Designing an antibody Fv against a DUF3108 domain-containing protein

The surface this binder covers is a stretch of β-strands rich in methionine and other nonpolar residues, bordered by loops that mix exposed phenylalanines with polar and charged side chains. It belongs to a DUF3108 domain-containing protein from Bdellovibrionales, and the starting antibody Fv meets it mainly through a long CDR-H3 loop. All structures here are modeled, and every effect on binding is a prediction, not a measurement.

Target sequence: MGVERLTWQVGDSANYNVNMGFIQGTMEMVVASVGADGIWMHQNVDLGFAGKQEIKTLIDAETGAIKKMIVNGKEEQVPDQNIEVISTNQEQVTVPAGTFDSMHVVAREQGKSEDINIWANPLVVPMSGMLKQVAPGPMGEITIECTAFHRN

Starting design: VH: QVQLVQSGAEVKKPGASVKLSCKASGFTSTREYISWVRQAPGQGLEWMGEINPKYGTTNYAQKFQGRVTITADTSTSTAYMELSSLRSEDTAVYYCARSELFTVPGFHILLRLGFDSWGQGTLVTVSS VL: DIQMTQSPSSLSASVGDKVTITCHASQGIKSKLAWYQQKPGKAPKPLIYAASYLVSGVPSRFSGGGSGADYTLTISSLQPEDFATYYCQQNDLSSWTFGQGTKVEIK

A model of the two together, with the target as the first chain:
Amino acid sequence: MGVERLTWQVGDSANYNVNMGFIQGTMEMVVASVGADGIWMHQNVDLGFAGKQEIKTLIDAETGAIKKMIVNGKEEQVPDQNIEVISTNQEQVTVPAGTFDSMHVVAREQGKSEDINIWANPLVVPMSGMLKQVAPGPMGEITIECTAFHRN
Amino acid sequence: QVQLVQSGAEVKKPGASVKLSCKASGFTSTREYISWVRQAPGQGLEWMGEINPKYGTTNYAQKFQGRVTITADTSTSTAYMELSSLRSEDTAVYYCARSELFTVPGFHILLRLGFDSWGQGTLVTVSS
Amino acid sequence: DIQMTQSPSSLSASVGDKVTITCHASQGIKSKLAWYQQKPGKAPKPLIYAASYLVSGVPSRFSGGGSGADYTLTISSLQPEDFATYYCQQNDLSSWTFGQGTKVEIK
């Protein structure tokens, strides 16, 4: 894992439903460019009445780390999340895009007591492979589910 | 629950500076911000600026740009606000307040909701 | 800068009355709005985030609504402990702006 260069391709995409309590929104992610500086990902988030965000991230192709983040045209500090993996398990997950084999990861932010649940399969969904996430949020539980994806 | 405890009342003369402190029970996240908000007698709330204590980055309201300096010391979990060139109009209760930048892990959706904890306030009186 | 204007600046009401306070933004703010309650000599406390999300522990008689540039705080049945000044607050990622406040007095 850790020494392999990311092989994401321009046009790789994944789309999601985002539920944040009473807010129901969507998110579209796409690899916009691949170059010497890394991989630019574009992410369009529509939270309905809570607004829209255009997020661009520059990803280090060797490490997967975020080097730069631009939100609505303004460079922002990349947030540190300090996530600890608690457990992993293989299981199937059903999302609007279909039913897939997944790695179910239970994680927790350092200093917090609530779990983050992630279902991923990078062999299926491009980029990080995210199929589903359930996490605590400031307005209740957040659920993100893949609705579509495309691998070039 | 984060608790914010502020320094005691100050009496200053015009032209002086004042530096107030706001001690938190801890700064546990790189997504936490401490804001300073003031309230002149009989008046409303006025946001002055903020700091992210872990990164040291600041944002100031345009009205206070050049007069306010906000700093933090993570080893003592304390934020500071210094206001220079004081005038009688700066007589107010000064609050510190906490907010959190929420982000969805792996997707970096950014959301700020508001101030979830407030200090007790510090009266600053500017008089000759 | 976004300007926030509250209406009315003050009101008197009786226990049990329905009270509505409005907040007008100088441009659309997409529900990026909070409401706070402040009692004399005390720090403000949050009531509502995101225009309509009731903060945990706040009584259900408080509710928020609106969209675009126009928002409301409603107290469905005013109680004696609701005597206070109420502030709306908008945010973006790097700044905050308060309305001028609405004082609610018990008649």
């Amino acid at each position: 894992m850790g020494v392999e260069r990311l092989t994401w391709q321009v046009g790789d995409s994944a789309n999601y439903n985002v539920n944040m309590g009473f807010i129901q929104g969507t998110m579209e992610m796409v690899v916009a460019s691949v170059g010497a500086d890394g991989i630019w990902m574009h992410q369009n988030v529509d939270l309905g009445f809570a607004g829209k965000q255009e997020i661009k991230t520059l990803i280090d192709a060797e490490t997967g780390a975020i080097k730069k983040m631009i939100v609505n045209g303004k460079e922002e500090q990349v947030p540190d999340q300090n996530i600890e993996v608690i457990s992993t398990n293989q299981e199937q997950v059903t999302v609007p895009a279909g039913t897939f084999d997944s790695m179910h990861v239970v994680a927790r932010e350092q200093g917090k007591s609530e779990d983050i649940n992630i279902w991923a399969n990078p062999l299926v969904v491009p980029m990080s492979g995210m199929l589903k996430q359930v996490a605590p949020g400031p307005m209740g539980e957040i659920t993100i589910e893949c609705t579509a994806f495309h691998r070039n | 629950q984060v608790q914010l405890v502020q320094s005691g009342a100050e009496v200053k003369k015009p032209g002086a500076s004042v530096k107030l402190s706001c001690k938190a029970s801890g700064f546990t996240s790189t997504r936490e911000y401490i804001s300073w908000v003031r309230q002149a007698p009989g008046q409303g709330l006025e946001w002055m600026g903020e700091i992210n204590p872990k990164y040291g980055t600041t944002n100031y309201a345009q009205k206070f740009q050049g007069r306010v300096t906000i700093t933090a010391d993570t080893s003592t979990s304390t934020a500071y606000m210094e206001l220079s060139s004081l005038r009688s109009e700066d007589t107010a209760v000064y609050y510190c307040a906490r907010s959190e930048l929420f982000t969805v892990p792996g997707f970096h959706i950014l959301l700020r909701l508001g101030f979830d904890s407030w200090g007790q306030g510090t009266l600053v009186t500017v008089s000759s | 800068d976004i300007q926030m204007t509250q209406s009315p600046s003050s009101l008197s009401a009786s226990v049990g009355d329905k009270v509505t306070i409005t907040c007008h933004a100088s441009q659309g703010i997409k529900s990026k709005l909070a409401w706070y309650q402040q009692k004399p000599g005390k720090a403000p406390k949050p009531l509502i985030y995101a225009a309509s999300y009731l903060v945990s522990g706040v009584p259900s008689r408080f509710s928020g609504g609106g969209s675009g540039a126009d928002y409301t705080l409603t107290i469905s049945s005013l109680q004696p402990e609701d005597f206070a000044t109420y502030y709306c607050q908008q945010n973006d990622l790097s700044s905050w702006t308060f309305g001028q406040g609405t004082k609610v007095e018990i008649k």

Binder residues are marked HC for the heavy chain or LC for the light chain, and unmarked residues belong to the target. Numbering runs sequentially along each chain, not by an antibody scheme. Each round modifies the parent, meaning the best design so far.

1. Q: HC G106 in CDR-H3 only grazes Q81. What happens when HC G106L gives it a nonpolar side chain? A: The variant scores about level with the parent and is not kept. The leucine reaches I118 and M130, while HC T103 trades its packing against Q81 for hydrogen bonds. There appears to be room here, but the contacts do not explain why filling it brings no gain.

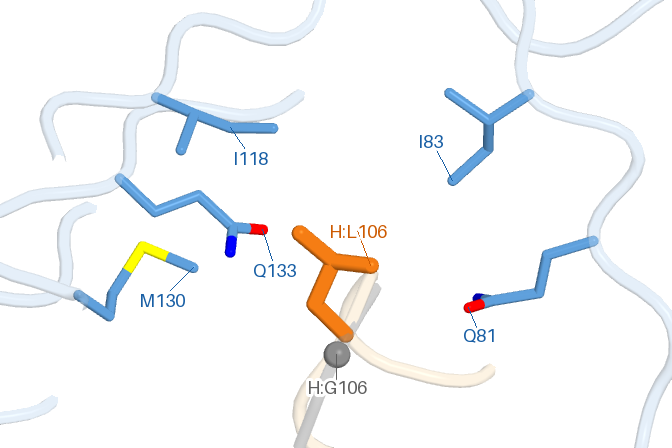
HC G106L near Q81, I118 and M130, with the old residue in gray, the new one in orange and target residues in blue. Here and below, any dashes link polar atoms that lie close in one sampled model; a bond that most other predictions lack is treated as absent in the text.

2. Q: HC I109 in CDR-H3 rests on the strand residues M27 and V45, and LC L93 in CDR-L3 touches V71. How does HC I109W/LC L93V fare? A: It scores below the parent. The variant cannot be placed reliably on the target, so its contacts are unknown. Tryptophan may be too bulky for the isoleucine's site, though shortening LC L93 could also matter.

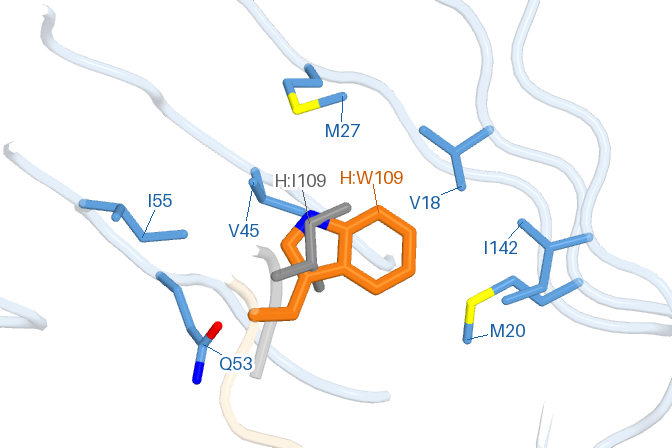
HC I109W among target residues M20, M27, V45 and I55.

3. Q: In CDR-H3, HC T103 lies against P79 and Q81, and HC I109 against M27 and V45. What does HC T103A/HC I109M do? A: The pair is computed to be unfavorable, and no dependable structure emerges. Alanine offers less surface for packing, and flexible methionine may fit less snugly than branched isoleucine. Either substitution could be responsible.

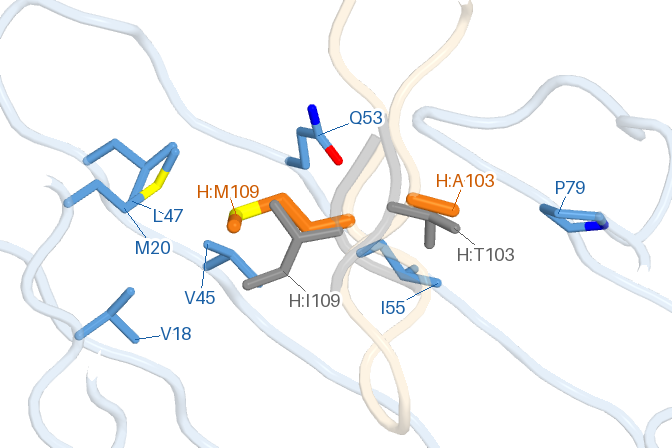
HC T103A/HC I109M, shown with V45, I55 and P79.

4. Q: HC L110 in CDR-H3 contacts M69 and V71, and its backbone hydrogen-bonds to Q53. What follows from HC L110E? A: By the score, the variant is inferior. Its binding geometry is uncertain, but the loss belongs to this one substitution. A charged carboxylate is costly to remove from water, and methionine and valine probably offer it nothing in return.

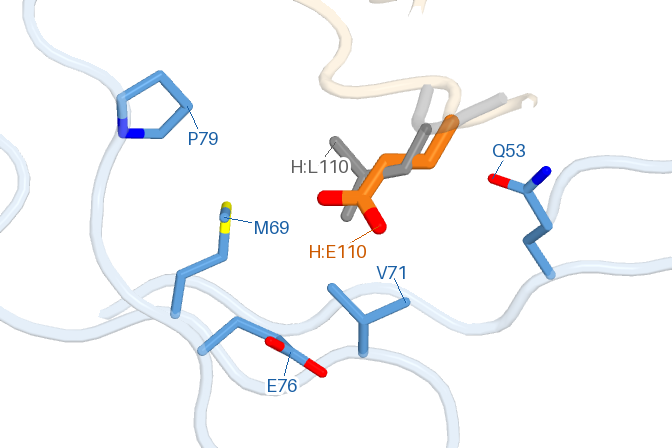
HC L110E beside Q53, M69, V71 and E76.

5. Q: HC R31 in CDR-H1 forms a salt bridge with E109, touches P79 and hydrogen-bonds to the D80 backbone, while sitting near the like-charged K112. HC T103 meets P79 and Q81. How does HC R31N/HC T103L compare? A: It scores below the parent, with no trustworthy model of the complex. Neutral asparagine cannot keep the salt bridge, and leucine might crowd the target loop, but the two effects cannot be separated.

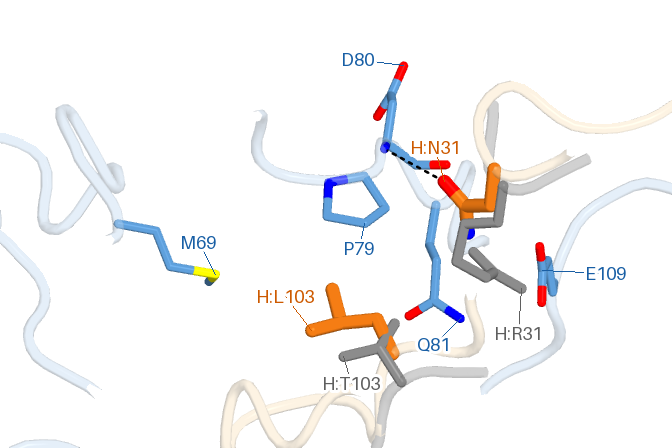
HC R31N/HC T103L, shown with P79, D80, Q81 and E109.

6. Q: HC F107 in CDR-H3 nestles among Y16, M27, M29, M130 and I144, with a backbone hydrogen bond to Q43. Its neighbor HC H108 touches I66 and M69. What is the effect of HC F107I/HC H108L? A: The result is computed to be unfavorable. The new side chains cannot be located with confidence. Isoleucine plausibly fails to fill a pocket that suits a broad aromatic ring, although the leucine may contribute too.

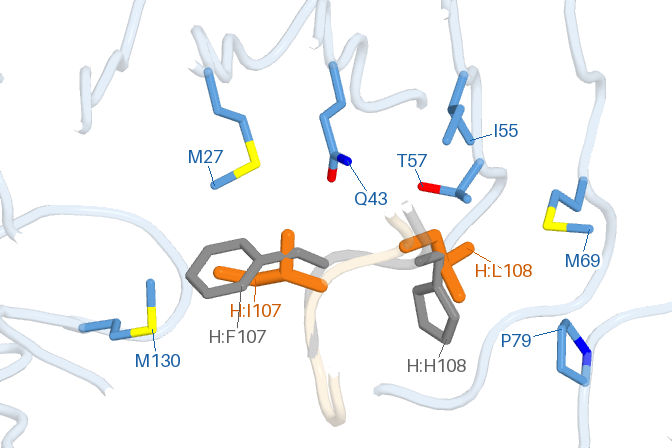
HC F107I/HC H108L near M27, Q43, M69 and M130.

7. Q: LC K30 in CDR-L1 makes only glancing contact with F49, A50 and G51. What comes of reversing its charge with LC K30D? A: This design scores above the parent and replaces it. The aspartate settles against G51. A short side chain may fit this edge more easily than a long, mobile lysine, but no new salt bridge appears, so the contacts explain the gain only in part.

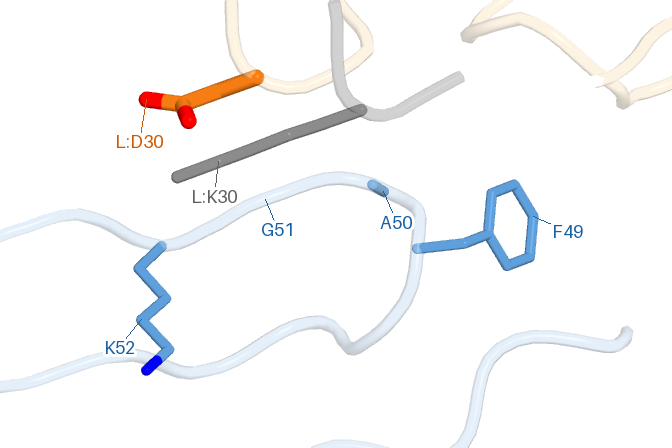
LC K30D beside F49, A50, G51 and K52.

8. Q: HC H108 lies against I66 and M69, while LC Y53 in CDR-L2 covers F22 and M139. Where does HC H108N/LC Y53H land? A: It is superior by the score and becomes the parent. The asparagine keeps M69 but loses I66, and the new histidine retains the tyrosine's partners. A smaller polar residue may suit HC position 108, though the contacts show no clear cause and neither substitution is tested alone.

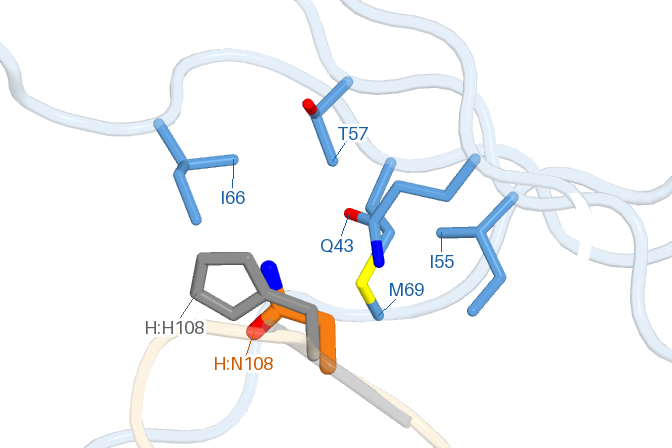
HC H108N, shown with Q43, I66 and M69.

9. Q: In this parent, HC T103 touches P79, HC L111 in CDR-H3 touches M20, LC S31 in CDR-L1 meets F49, and LC H53 covers F22 and M139. What about HC T103V/HC L111Y/LC S31A/LC H53Y, which includes a return to the original tyrosine? A: It scores far above the parent, and all four substitutions carry forward. HC V103 contacts P79 and Q81, HC Y111 spans M20 and P138, and the light-chain positions keep their partners. Nearby, HC V104 gains M20 and I142 and HC P105 gains A135, while HC F102 loses G137 and I142 and HC L110 loses E76. CDR-H3 seems to reseat against the nonpolar surface, but no single substitution can take the credit.

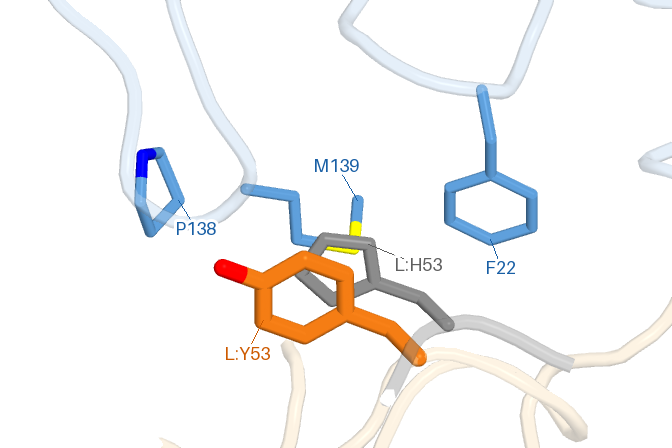
LC H53Y next to F22, P138 and M139.

10. Q: LC S52 in CDR-L2 just brushes F22, and LC Y53 rests on F22 and M139. How does LC S52V/LC Y53R turn out? A: The variant is inferior by the score. Valine reaches F22 and F49, but arginine holds only M139. Among other shifts, HC V104 loses M20 and LC A50 loses M139, which HC Y111 picks up. Tyrosine and histidine both offer F22 a ring, and losing that may outweigh the valine's added packing.

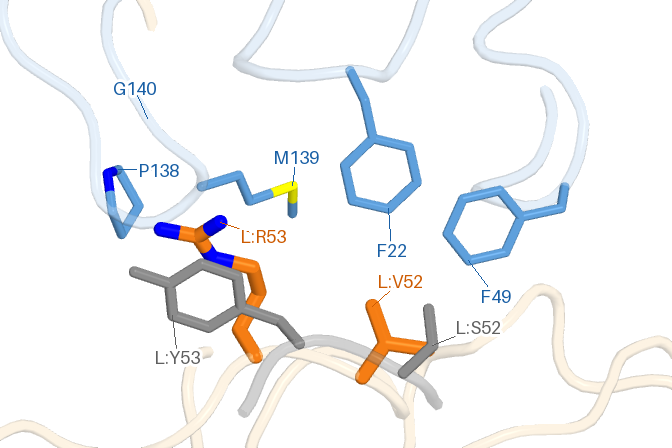
LC S52V/LC Y53R, shown with F22, F49 and M139.

11. Q: HC Y55 in CDR-H2 leans on Q77. What does HC Y55K change? A: It is computed to be roughly neutral, so the parent stays. The lysine gives up Q77 and hydrogen-bonds to the V78 backbone. One modest interaction apparently stands in for another at this polar loop.

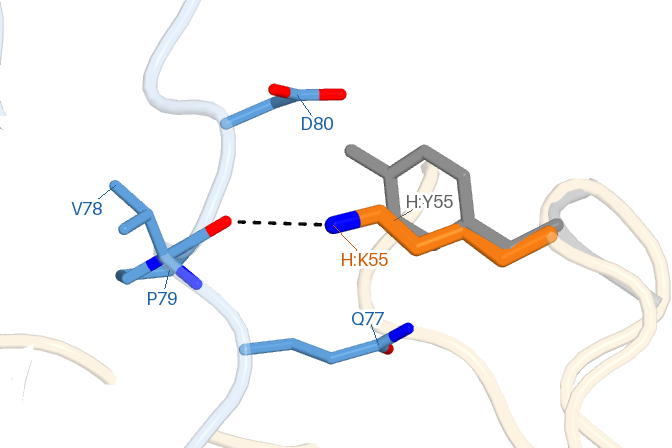
HC Y55K alongside Q77, V78 and D80.

12. Q: With HC Y55 against Q77 and LC A31 against F49, what does HC Y55R/LC A31Y yield? A: The pair scores below the parent. Arginine bonds to the V78 backbone, as lysine does. The new tyrosine contacts F49, A50 and G51 and hydrogen-bonds to the F49 backbone, while LC D30 loses target A50. Because HC Y55K is tolerated, suspicion falls on the bulky tyrosine despite its added contacts, though arginine is not cleared.

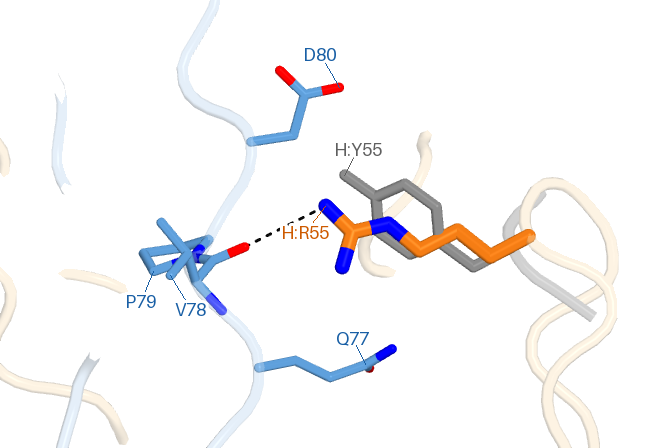
HC Y55R alongside Q77, V78 and D80.

13. Q: HC T30 in CDR-H1 touches D80, and HC Y55 touches Q77. HC N108 contacts M69 and in this parent hydrogen-bonds to Q81, while LC A50 in CDR-L2 sits against F22 and M139. How does HC T30K/HC Y55L/HC N108V/LC A50H perform? A: The set is computed to be unfavorable. Lysine keeps D80, leucine scarcely reaches Q77, and valine touches M69 and P79 without the Q81 bond. Histidine adds target I23 and A50, while HC L110 loses M69 and LC L93 loses E76. The missing hydrogen bond or crowding by histidine could be the cost, but four simultaneous substitutions leave this open.

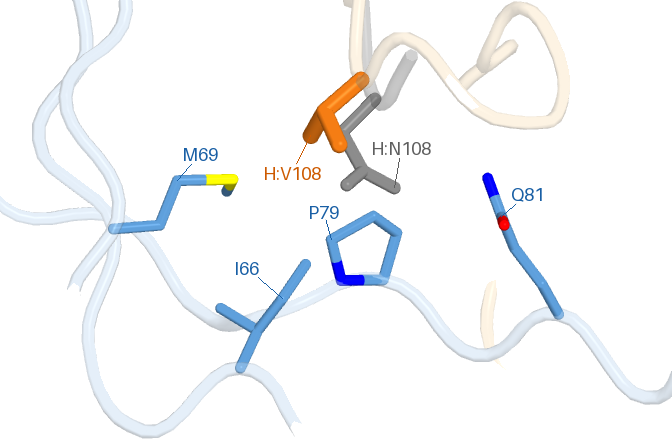
HC N108V among I66, M69, P79 and Q81.

14. Q: HC R31 pairs with E109 and bonds to the D80 backbone, HC V103 contacts P79 and Q81, and LC A50 and LC Y53 both meet F22 and M139. What results from HC R31N/HC V103A/LC A50L/LC Y53L? A: It scores below the parent. Asparagine keeps the D80 bond and touches P79 but loses the salt bridge, and alanine gives up Q81. LC L50 loses F22, whereas LC L53 keeps both partners, and several neighboring contacts shift. HC R31N and alanine at HC position 103 each appear in an earlier unfavorable variant, which makes them plausible causes without isolating either.

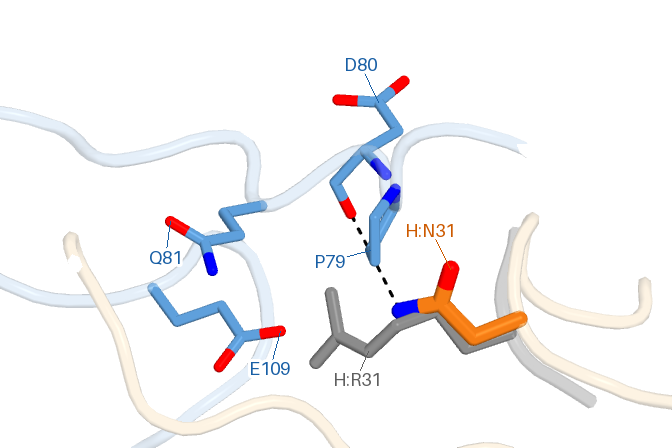
HC R31N, shown with P79, D80 and E109.

The best design is the one from round 9, which scores far above the start and has a confidently modeled interface. It carries HC T103V/HC H108N/HC L111Y/LC K30D/LC S31A.

Final design: VH: QVQLVQSGAEVKKPGASVKLSCKASGFTSTREYISWVRQAPGQGLEWMGEINPKYGTTNYAQKFQGRVTITADTSTSTAYMELSSLRSEDTAVYYCARSELFVVPGFNILYRLGFDSWGQGTLVTVSS VL: DIQMTQSPSSLSASVGDKVTITCHASQGIDAKLAWYQQKPGKAPKPLIYAASYLVSGVPSRFSGGGSGADYTLTISSLQPEDFATYYCQQNDLSSWTFGQGTKVEIK

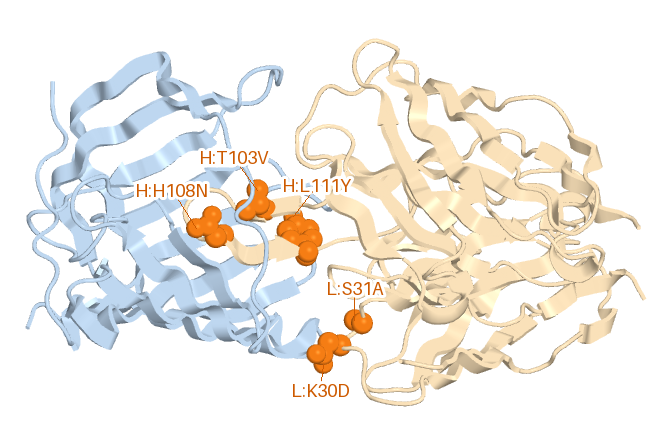
The whole final complex, with the target in pale blue, the binder in pale orange and side chains that differ from the start as orange spheres.

The predictions favor a largely nonpolar CDR-H3 fitted to the target's strands. In the best model, aromatic HC F107 fills the pocket around Y16, M27 and M130, while aliphatic HC I109 and HC L110 cover V45, I55 and M69. Backbone hydrogen bonds to Q43 and Q133 position the loop. Compact HC V103, polar HC N108 and aromatic HC Y111 are favored as parts of combinations.

Around this core, the predictions favor a short acidic residue at LC position 30, the only gain traced to a single substitution. More tentatively, they favor small residues at LC positions 31 and 50, a ring at LC position 53 against F22 and M139, and HC R31 paired with E109. HC G106L and HC Y55K are tolerated without predicted benefit. The clearest thing to avoid is a negative charge at HC position 110, and every variant that replaces HC F107 or HC I109, or enlarges LC A31 or LC A50, also scores below its parent.